# Shaping a nanobody against a Vibrio DUF4174 domain

Target, a DUF4174 domain-containing protein from Vibrio: MTKASVTNVISKTLNALITSTVMFMILSVNSLHAYPAYSHSKALPHRSVIYFAPTEDSIVKEFLNEVLINNCQLDERDVVIMVIAESGYTVPAWLVEEFNLDAVTNSYGIPKGSHTAVLIGKDGKEKHRWSGKTDWSLITNIIDEMPMRQQEMQRQSSRCSI

Starting binder, a nanobody (VHH) of 119 residues: EVQLVESGGGLVQPGGSLRLSCAASGRTDGIYVMGWFRQAPGQEREFVALINWEDGLTDYSDSAKGRFTISRDNAKNTVYLQMNSLKPEDTGVYFCAALDLSSGFKAYWGQGTQVTVSS

A model of the two together, with the target as the first chain:
Amino acid sequence: MTKASVTNVISKTLNALITSTVMFMILSVNSLHAYPAYSHSKALPHRSVIYFAPTEDSIVKEFLNEVLINNCQLDERDVVIMVIAESGYTVPAWLVEEFNLDAVTNSYGIPKGSHTAVLIGKDGKEKHRWSGKTDWSLITNIIDEMPMRQQEMQRQSSRCSI
Amino acid sequence: EVQLVESGGGLVQPGGSLRLSCAASGRTDGIYVMGWFRQAPGQEREFVALINWEDGLTDYSDSAKGRFTISRDNAKNTVYLQMNSLKPEDTGVYFCAALDLSSGFKAYWGQGTQVTVSS
Repeated sequence: MTKASVTNVISKTLNALITSTVMFMILSVNSLHAYPAYSHSKALPHRSVIYFAPTEDSIVKEFLNEVLINNCQLDERDVVIMVIAESGYTVPAWLVEEFNLDAVTNSYGIPKGSHTAVLIGKDGKEKHRWSGKTDWSLITNIIDEMPMRQQEMQRQSSRCSI
Repeated sequence: EVQLVESGGGLVQPGGSLRLSCAASGRTDGIYVMGWFRQAPGQEREFVALINWEDGLTDYSDSAKGRFTISRDNAKNTVYLQMNSLKPEDTGVYFCAALDLSSGFKAYWGQGTQVTVSS
């Protein structure tokens, strides 16, 4: 993997916000809710799933295996996946270098010791949250009901089916 | 970046066996899990099997369980799918995939290899 792939995820998150909302940046460069939920560019913004956990345990490992299983559906919906553990484990590993993970965790109100995940739309707003095991069909259904997703489906056929 | 190359597909009669191979090359040190998927015409790409790269734990779809075995050869950076008791419903293009945790969760995909089980 090149650094360009990791940089593209972070860059896309930042670029998604400039087009629609000027001033998530008003709060602070280092504490923007745009991270990790947003990027801005002329390219389309992305959605995010952030999985919060106490440590890299078997529940987190199952979640990561499920990301591969569901990857085609997630990729065609522009979903970026992140894991943030209280232990300091993160996916991708570079998150600890660029962000205050305690501040991110606290801003979402994540209970300590929990396995809690949030789905964040291309508009930067939390759309759904859950604990424990992920119901990927529910997540994709929630995404497919979003107005911006409806427009995307009109422009692209699914790569996961044909 | 990671490149994946599948091989071993072909034509086989029902009840037969095939062994698929997927060789990974490039920057493979970040691979977390590898797996096999399949896609028949007009259908969605379907999970078949996965193997965790570090601990070797496996998981299978319901349709593969009991008939298919995923395995790995770390020295060759290769995963295998042994497919036994093949059925016409197993026909499709089989894709190898790898999830690299340092890439922001983009999976790498091979080009696919055709498996045809003729009744």

The site centers on a helical stretch of the target that presents L64, V67, L68 and I69 among the polar K61, N65 and N71. Target I81 and V91 lie on strands, and C160 and S161 in a loop at the chain's end. The binder meets this surface with all three CDRs and part of its framework.

All structures and effects described here are computer predictions, not measurements. Numbering is sequential along each chain and follows no antibody scheme. Every substitution is made in the binder, and each design is compared with the baseline, the best design up to that point.

## 1. A97M

Binder A97, at the start of CDR3, only grazes target L68. When A97M is introduced, predicted binding declines sharply. The model can no longer place the binder reliably, which suggests too little room for methionine. Alanine stays.

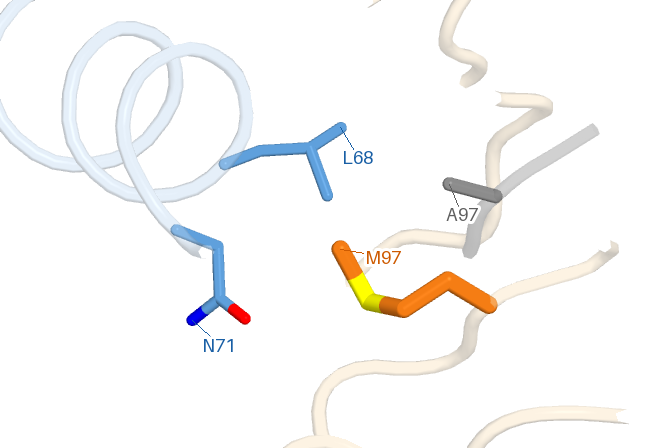
A97M with target L68 and N71; in the close-ups, the old side chain is gray, the new one orange and target residues blue. The close-ups each come from a single predicted structure, whose polar contacts are dashed; only those that persist from model to model count as bonds in the text.

## 2. N52D

In CDR2, binder N52 brushes target N65. The binder with N52D is a weaker predicted hit than the baseline. Aspartate makes no consistent contact, so it may add a charge that is costly to desolvate without reaching a partner. The substitution is dropped.

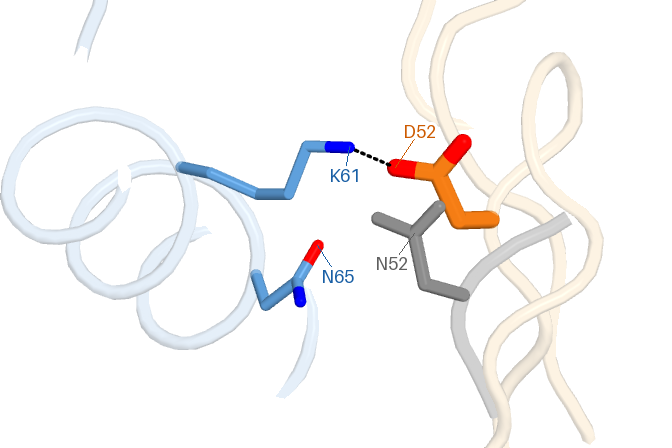
N52D with target K61 and N65.

## 3. L99I

Binder L99, in CDR3, rests against target V67 and L68. In the computational screen, L99I is predicted to weaken binding. Isoleucine keeps only L68, and binder F105 loses target M82. Branching closer to the backbone probably fits this patch less well, so leucine stays.

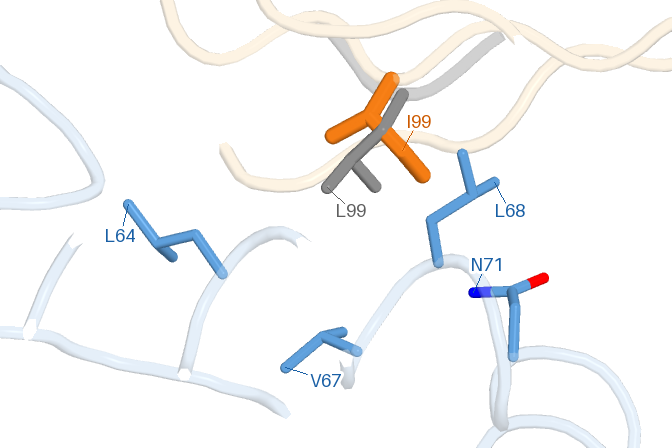
L99I with target L64, V67, L68 and N71.

## 4. Y32F and G104S

Binder Y32, in CDR1, lies against target L64, while G104, in CDR3, has no regular partner. Relative to the baseline, Y32F with G104S makes the predicted interaction stronger.

F32 touches target K61 as well as L64, and S104 grazes target P92. Binder W109 gains contact and a hydrogen bond with target N71, while binder F105 loses target M82 and V91. Phenylalanine may suit the greasy stem of lysine, and serine may steady the loop, but their effects cannot be separated. Both enter the baseline.

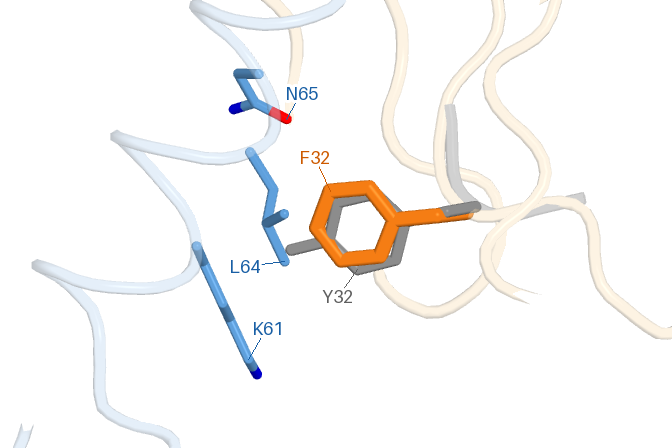
Y32F with target K61, L64 and N65.

## 5. L99F

Binder L99 sits against target V67 and L68. When L99F is introduced, modelled binding falls steeply. Phenylalanine touches the same two residues, and binder K106 gains a salt bridge with target D75, so the contacts do not explain the loss. Together with L99I, this suggests that shape matters here beyond hydrophobicity. Leucine is retained.

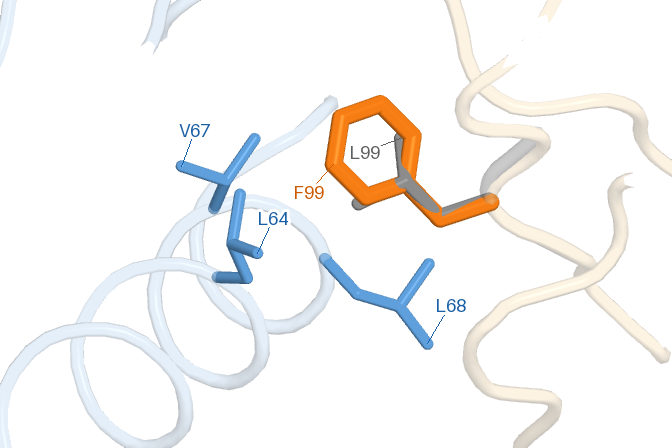
L99F with target L64, V67 and L68, the old binder laid onto the new pose.

## 6. N52D and F105R

Binder N52 lightly touches target N65, and F105, in CDR3, now just reaches target I81. The binder with N52D and F105R is a far weaker predicted hit, with no dependable placement on the target. N52D was already unfavorable alone, and arginine may add the cost of a charge among hydrophobic residues. Neither is kept.

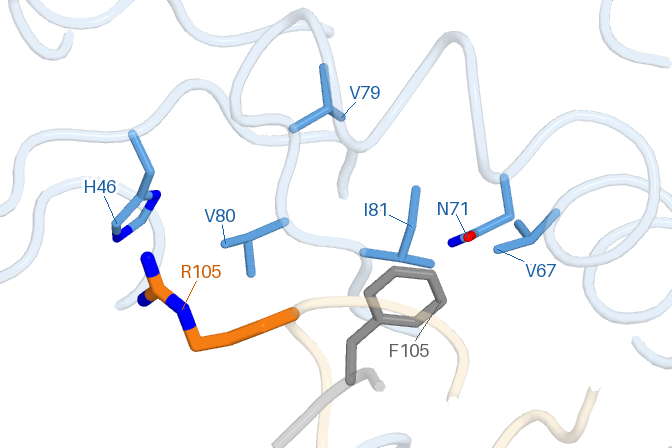
F105R with nearby target residues, including V67, N71 and I81.

## 7. L50Y

Binder L50, in CDR2, leans on target N65 and I69. The screen predicts that L50Y leaves binding about unchanged. Tyrosine keeps both contacts and hydrogen-bonds to N65, while binder E54 comes near the similarly charged target E56. These effects may cancel, or the exposed hydrogen bond may be worth little. Leucine stays.

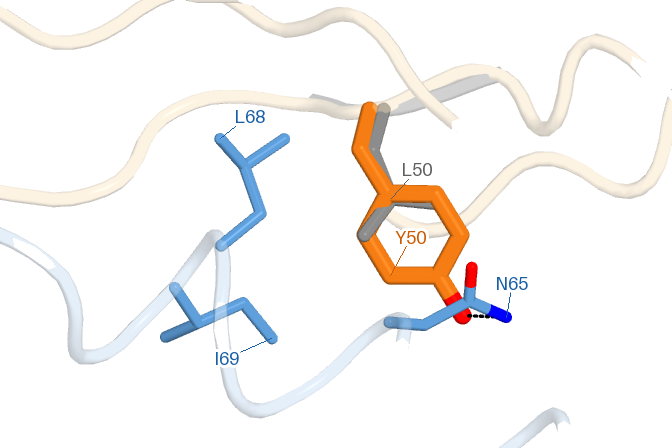
L50Y with target N65, L68 and I69.

## 8. A98F and L99I

In CDR3, binder A98 skims target L68, and L99 covers target V67 and L68. Relative to the baseline, A98F with L99I makes the predicted interaction much weaker, and the binder's position becomes uncertain. L99I was unfavorable in an earlier background, and a ring at 98 may crowd the base of the loop. Both are discarded.

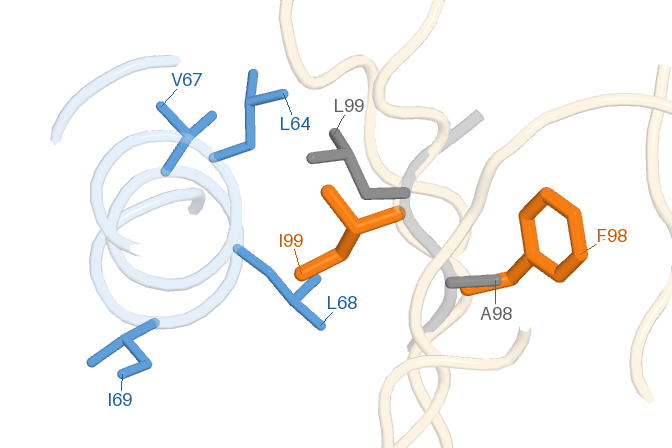
L99I and A98F with target L64, V67, L68 and I69, the variant laid onto the earlier design's pose.

## 9. N52R

Binder N52 has only its faint contact with target N65. When N52R is introduced, predicted binding improves. Arginine lies against target K61, and binder E54 forms a salt bridge with that lysine, though it also approaches target E56.

Arginine and lysine are both positive, so simple attraction between them cannot be the reason. More plausibly, the long side chain reaches a surface that asparagine and aspartate cannot. R52 joins the baseline.

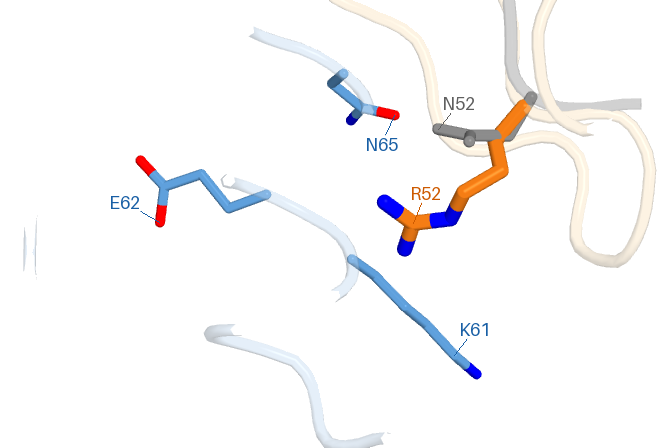
N52R with target K61, E62 and N65.

## 10. A98M and L101M

Binder A98 grazes target L68, while L101, also in CDR3, spans target L64 and V91. The binder with A98M and L101M is a much weaker predicted hit. M98 still only skims L68, and M101 keeps V91 but loses L64. Crowding at 98, poorer packing at 101 or both could be responsible. Neither is carried forward.

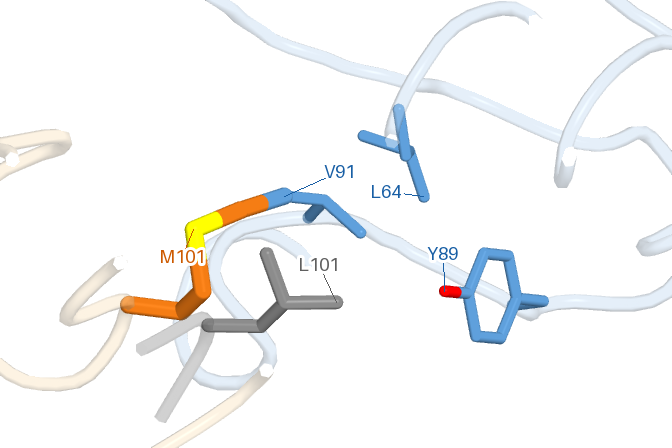
L101M with target L64, Y89 and V91.

## 11. S103T

Binder S103, in CDR3, makes a backbone hydrogen bond with target W94. In the screen, S103T is predicted to leave binding essentially unchanged. Threonine has no lasting target contact, which suggests that the hydrogen bond contributes little. Serine remains.

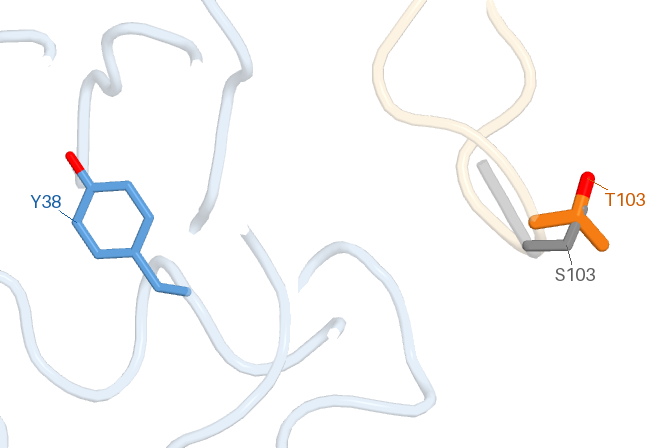
S103T with target Y38.

## 12. S104I

Binder S104 has no consistent target contact in the current baseline. Relative to that baseline, S104I makes the predicted interaction neither stronger nor weaker. Isoleucine settles against target V80, P92 and W94, yet these added contacts bring no clear benefit, for reasons the structure does not reveal. Serine is kept.

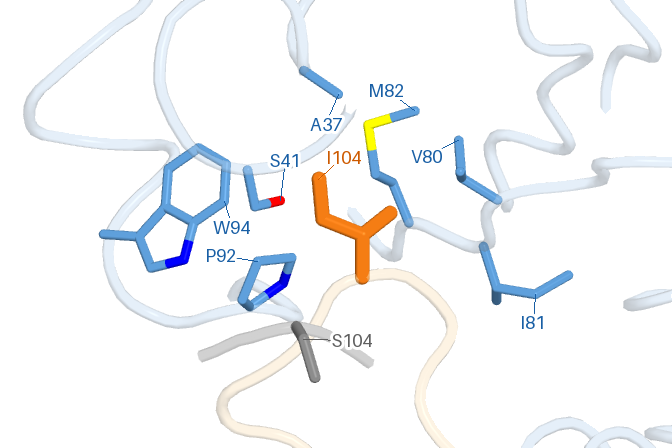
S104I with target residues including V80, P92 and W94, the old binder laid onto the new pose.

## 13. F105V

In the current baseline, binder F105 contacts target V67, I81 and V91. When F105V is introduced, modelled binding improves. Valine touches only I81, so the gain does not come from wider contact. A compact hydrophobic side chain may let CDR3 sit more comfortably. V105 enters the baseline.

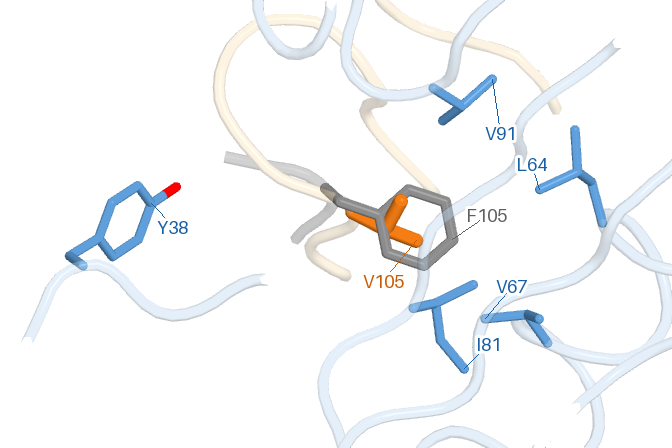
F105V with target Y38, L64, V67, I81 and V91.

## 14. A107H

Binder A107, late in CDR3, rests on target N71. The binder with A107H is a weaker predicted hit. Histidine touches target L68 and N71 and hydrogen-bonds to the backbone of target V67, while binder W109 gains contact with N71. These gains do not explain the decline; burying a larger polar ring may cost more than it returns. Alanine stays.

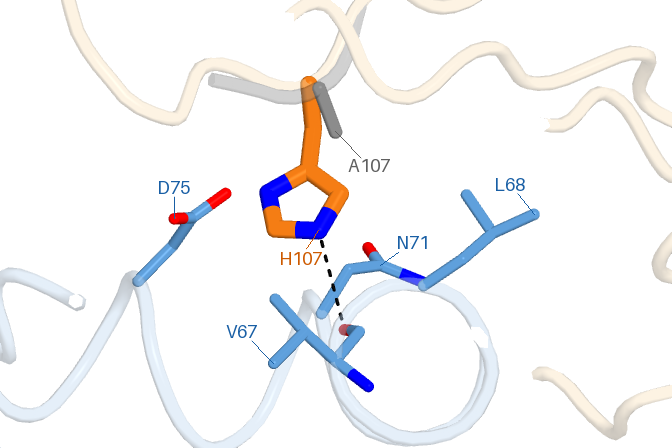
A107H with target V67, L68, N71 and D75.

## 15. E54D

Binder E54, in CDR2, lies against target K61 and forms a salt bridge with it, but is also near the negative target E56. The screen predicts about the same binding with E54D. The shorter aspartate has no persistent contact, so attraction and repulsion disappear together and may offset each other. Glutamate is retained.

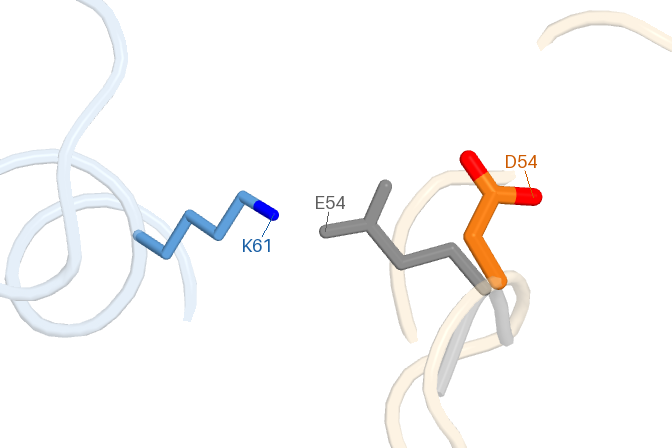
E54D with target K61.

## 16. S102P

Binder S102, in CDR3, brushes target P92 and W94. Relative to the baseline, S102P makes the predicted interaction weaker. Proline touches both just as faintly, along with target A93. The contacts say little, but proline restricts the backbone and removes an amide hydrogen, which may disturb the loop. Serine stays.

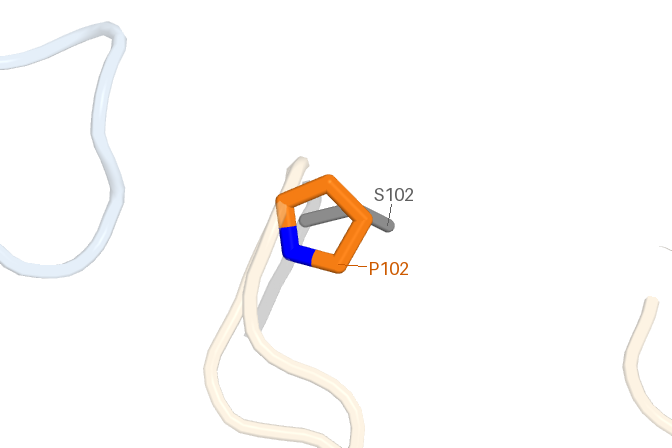
S102P, with no target residue close enough to be drawn.

## 17. V105L

Binder V105 contacts target I81. When V105L is introduced, predicted binding declines. Leucine reaches target L64, I81 and V91 and makes a backbone hydrogen bond with target N71, and binder Q39 bonds to the backbone of target C160.

However, binder E54 no longer packs against target K61, and binder S103 loses its bond to target W94. As with phenylalanine, extra bulk may shift the binder's seating. Valine is kept.

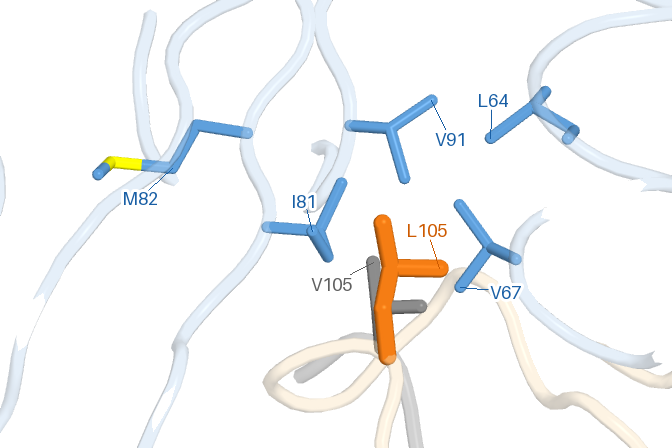
V105L with target L64, V67, I81, M82 and V91.

## 18. G35L

Binder G35, at the end of CDR1, makes glancing contact with target L68. The binder with G35L is a far weaker predicted hit, and the model finds no reliable arrangement for the complex. Glycine probably leaves space that L68 or the binder's own neighboring residues need, and it is retained.

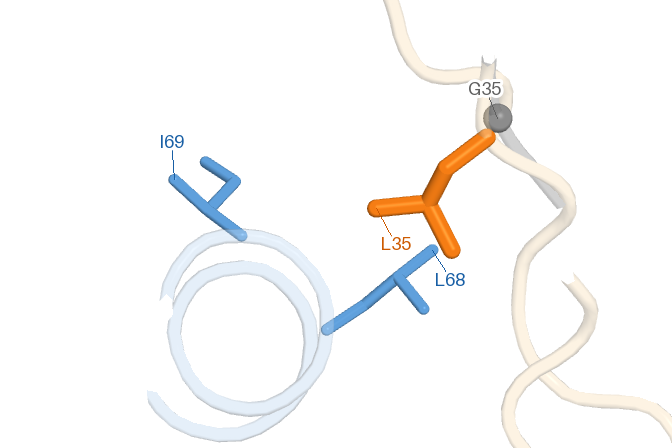
G35L with target L68 and I69, the variant laid onto the earlier design's pose.

## What the target wants

The best design comes from design 13 and carries Y32F, N52R, G104S and F105V. It is predicted to bind far better than the starting nanobody, with a confidently modelled interface.

Final binder: EVQLVESGGGLVQPGGSLRLSCAASGRTDGIFVMGWFRQAPGQEREFVALIRWEDGLTDYSDSAKGRFTISRDNAKNTVYLQMNSLKPEDTGVYFCAALDLSSSVKAYWGQGTQVTVSS

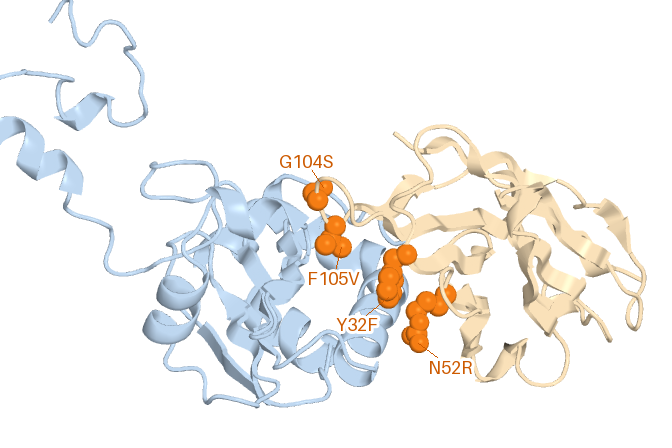
The whole final complex, with the target pale blue, the binder pale orange and side chains that differ from the start as orange spheres.

The predictions favor a close hydrophobic fit around the target's helix. Binder V33, F37, F47, L50 and L99 cover target V67, L68 and I69, while binder F32 and L101 meet target L64. Position 99 prefers leucine to isoleucine or phenylalanine. At 105, beside target I81, valine does better than phenylalanine or leucine.

At the polar edge, the predictions favor a long arginine at binder 52, against target K61, over asparagine or aspartate. Binder Q39, E44 and R45 hold the target's tail, C160 to I162, though these positions were never varied. Positions 50, 54, 103 and 104 each tolerate the alternative tried alone there.

The predictions argue against bulk at binder G35, A97 and A107, and probably at A98, which changed only in pairs. They also disfavor proline at 102 and, less certainly, a charge at 105. On this surface, a side chain that fits the available space tends to fare better than one that simply touches more of the target.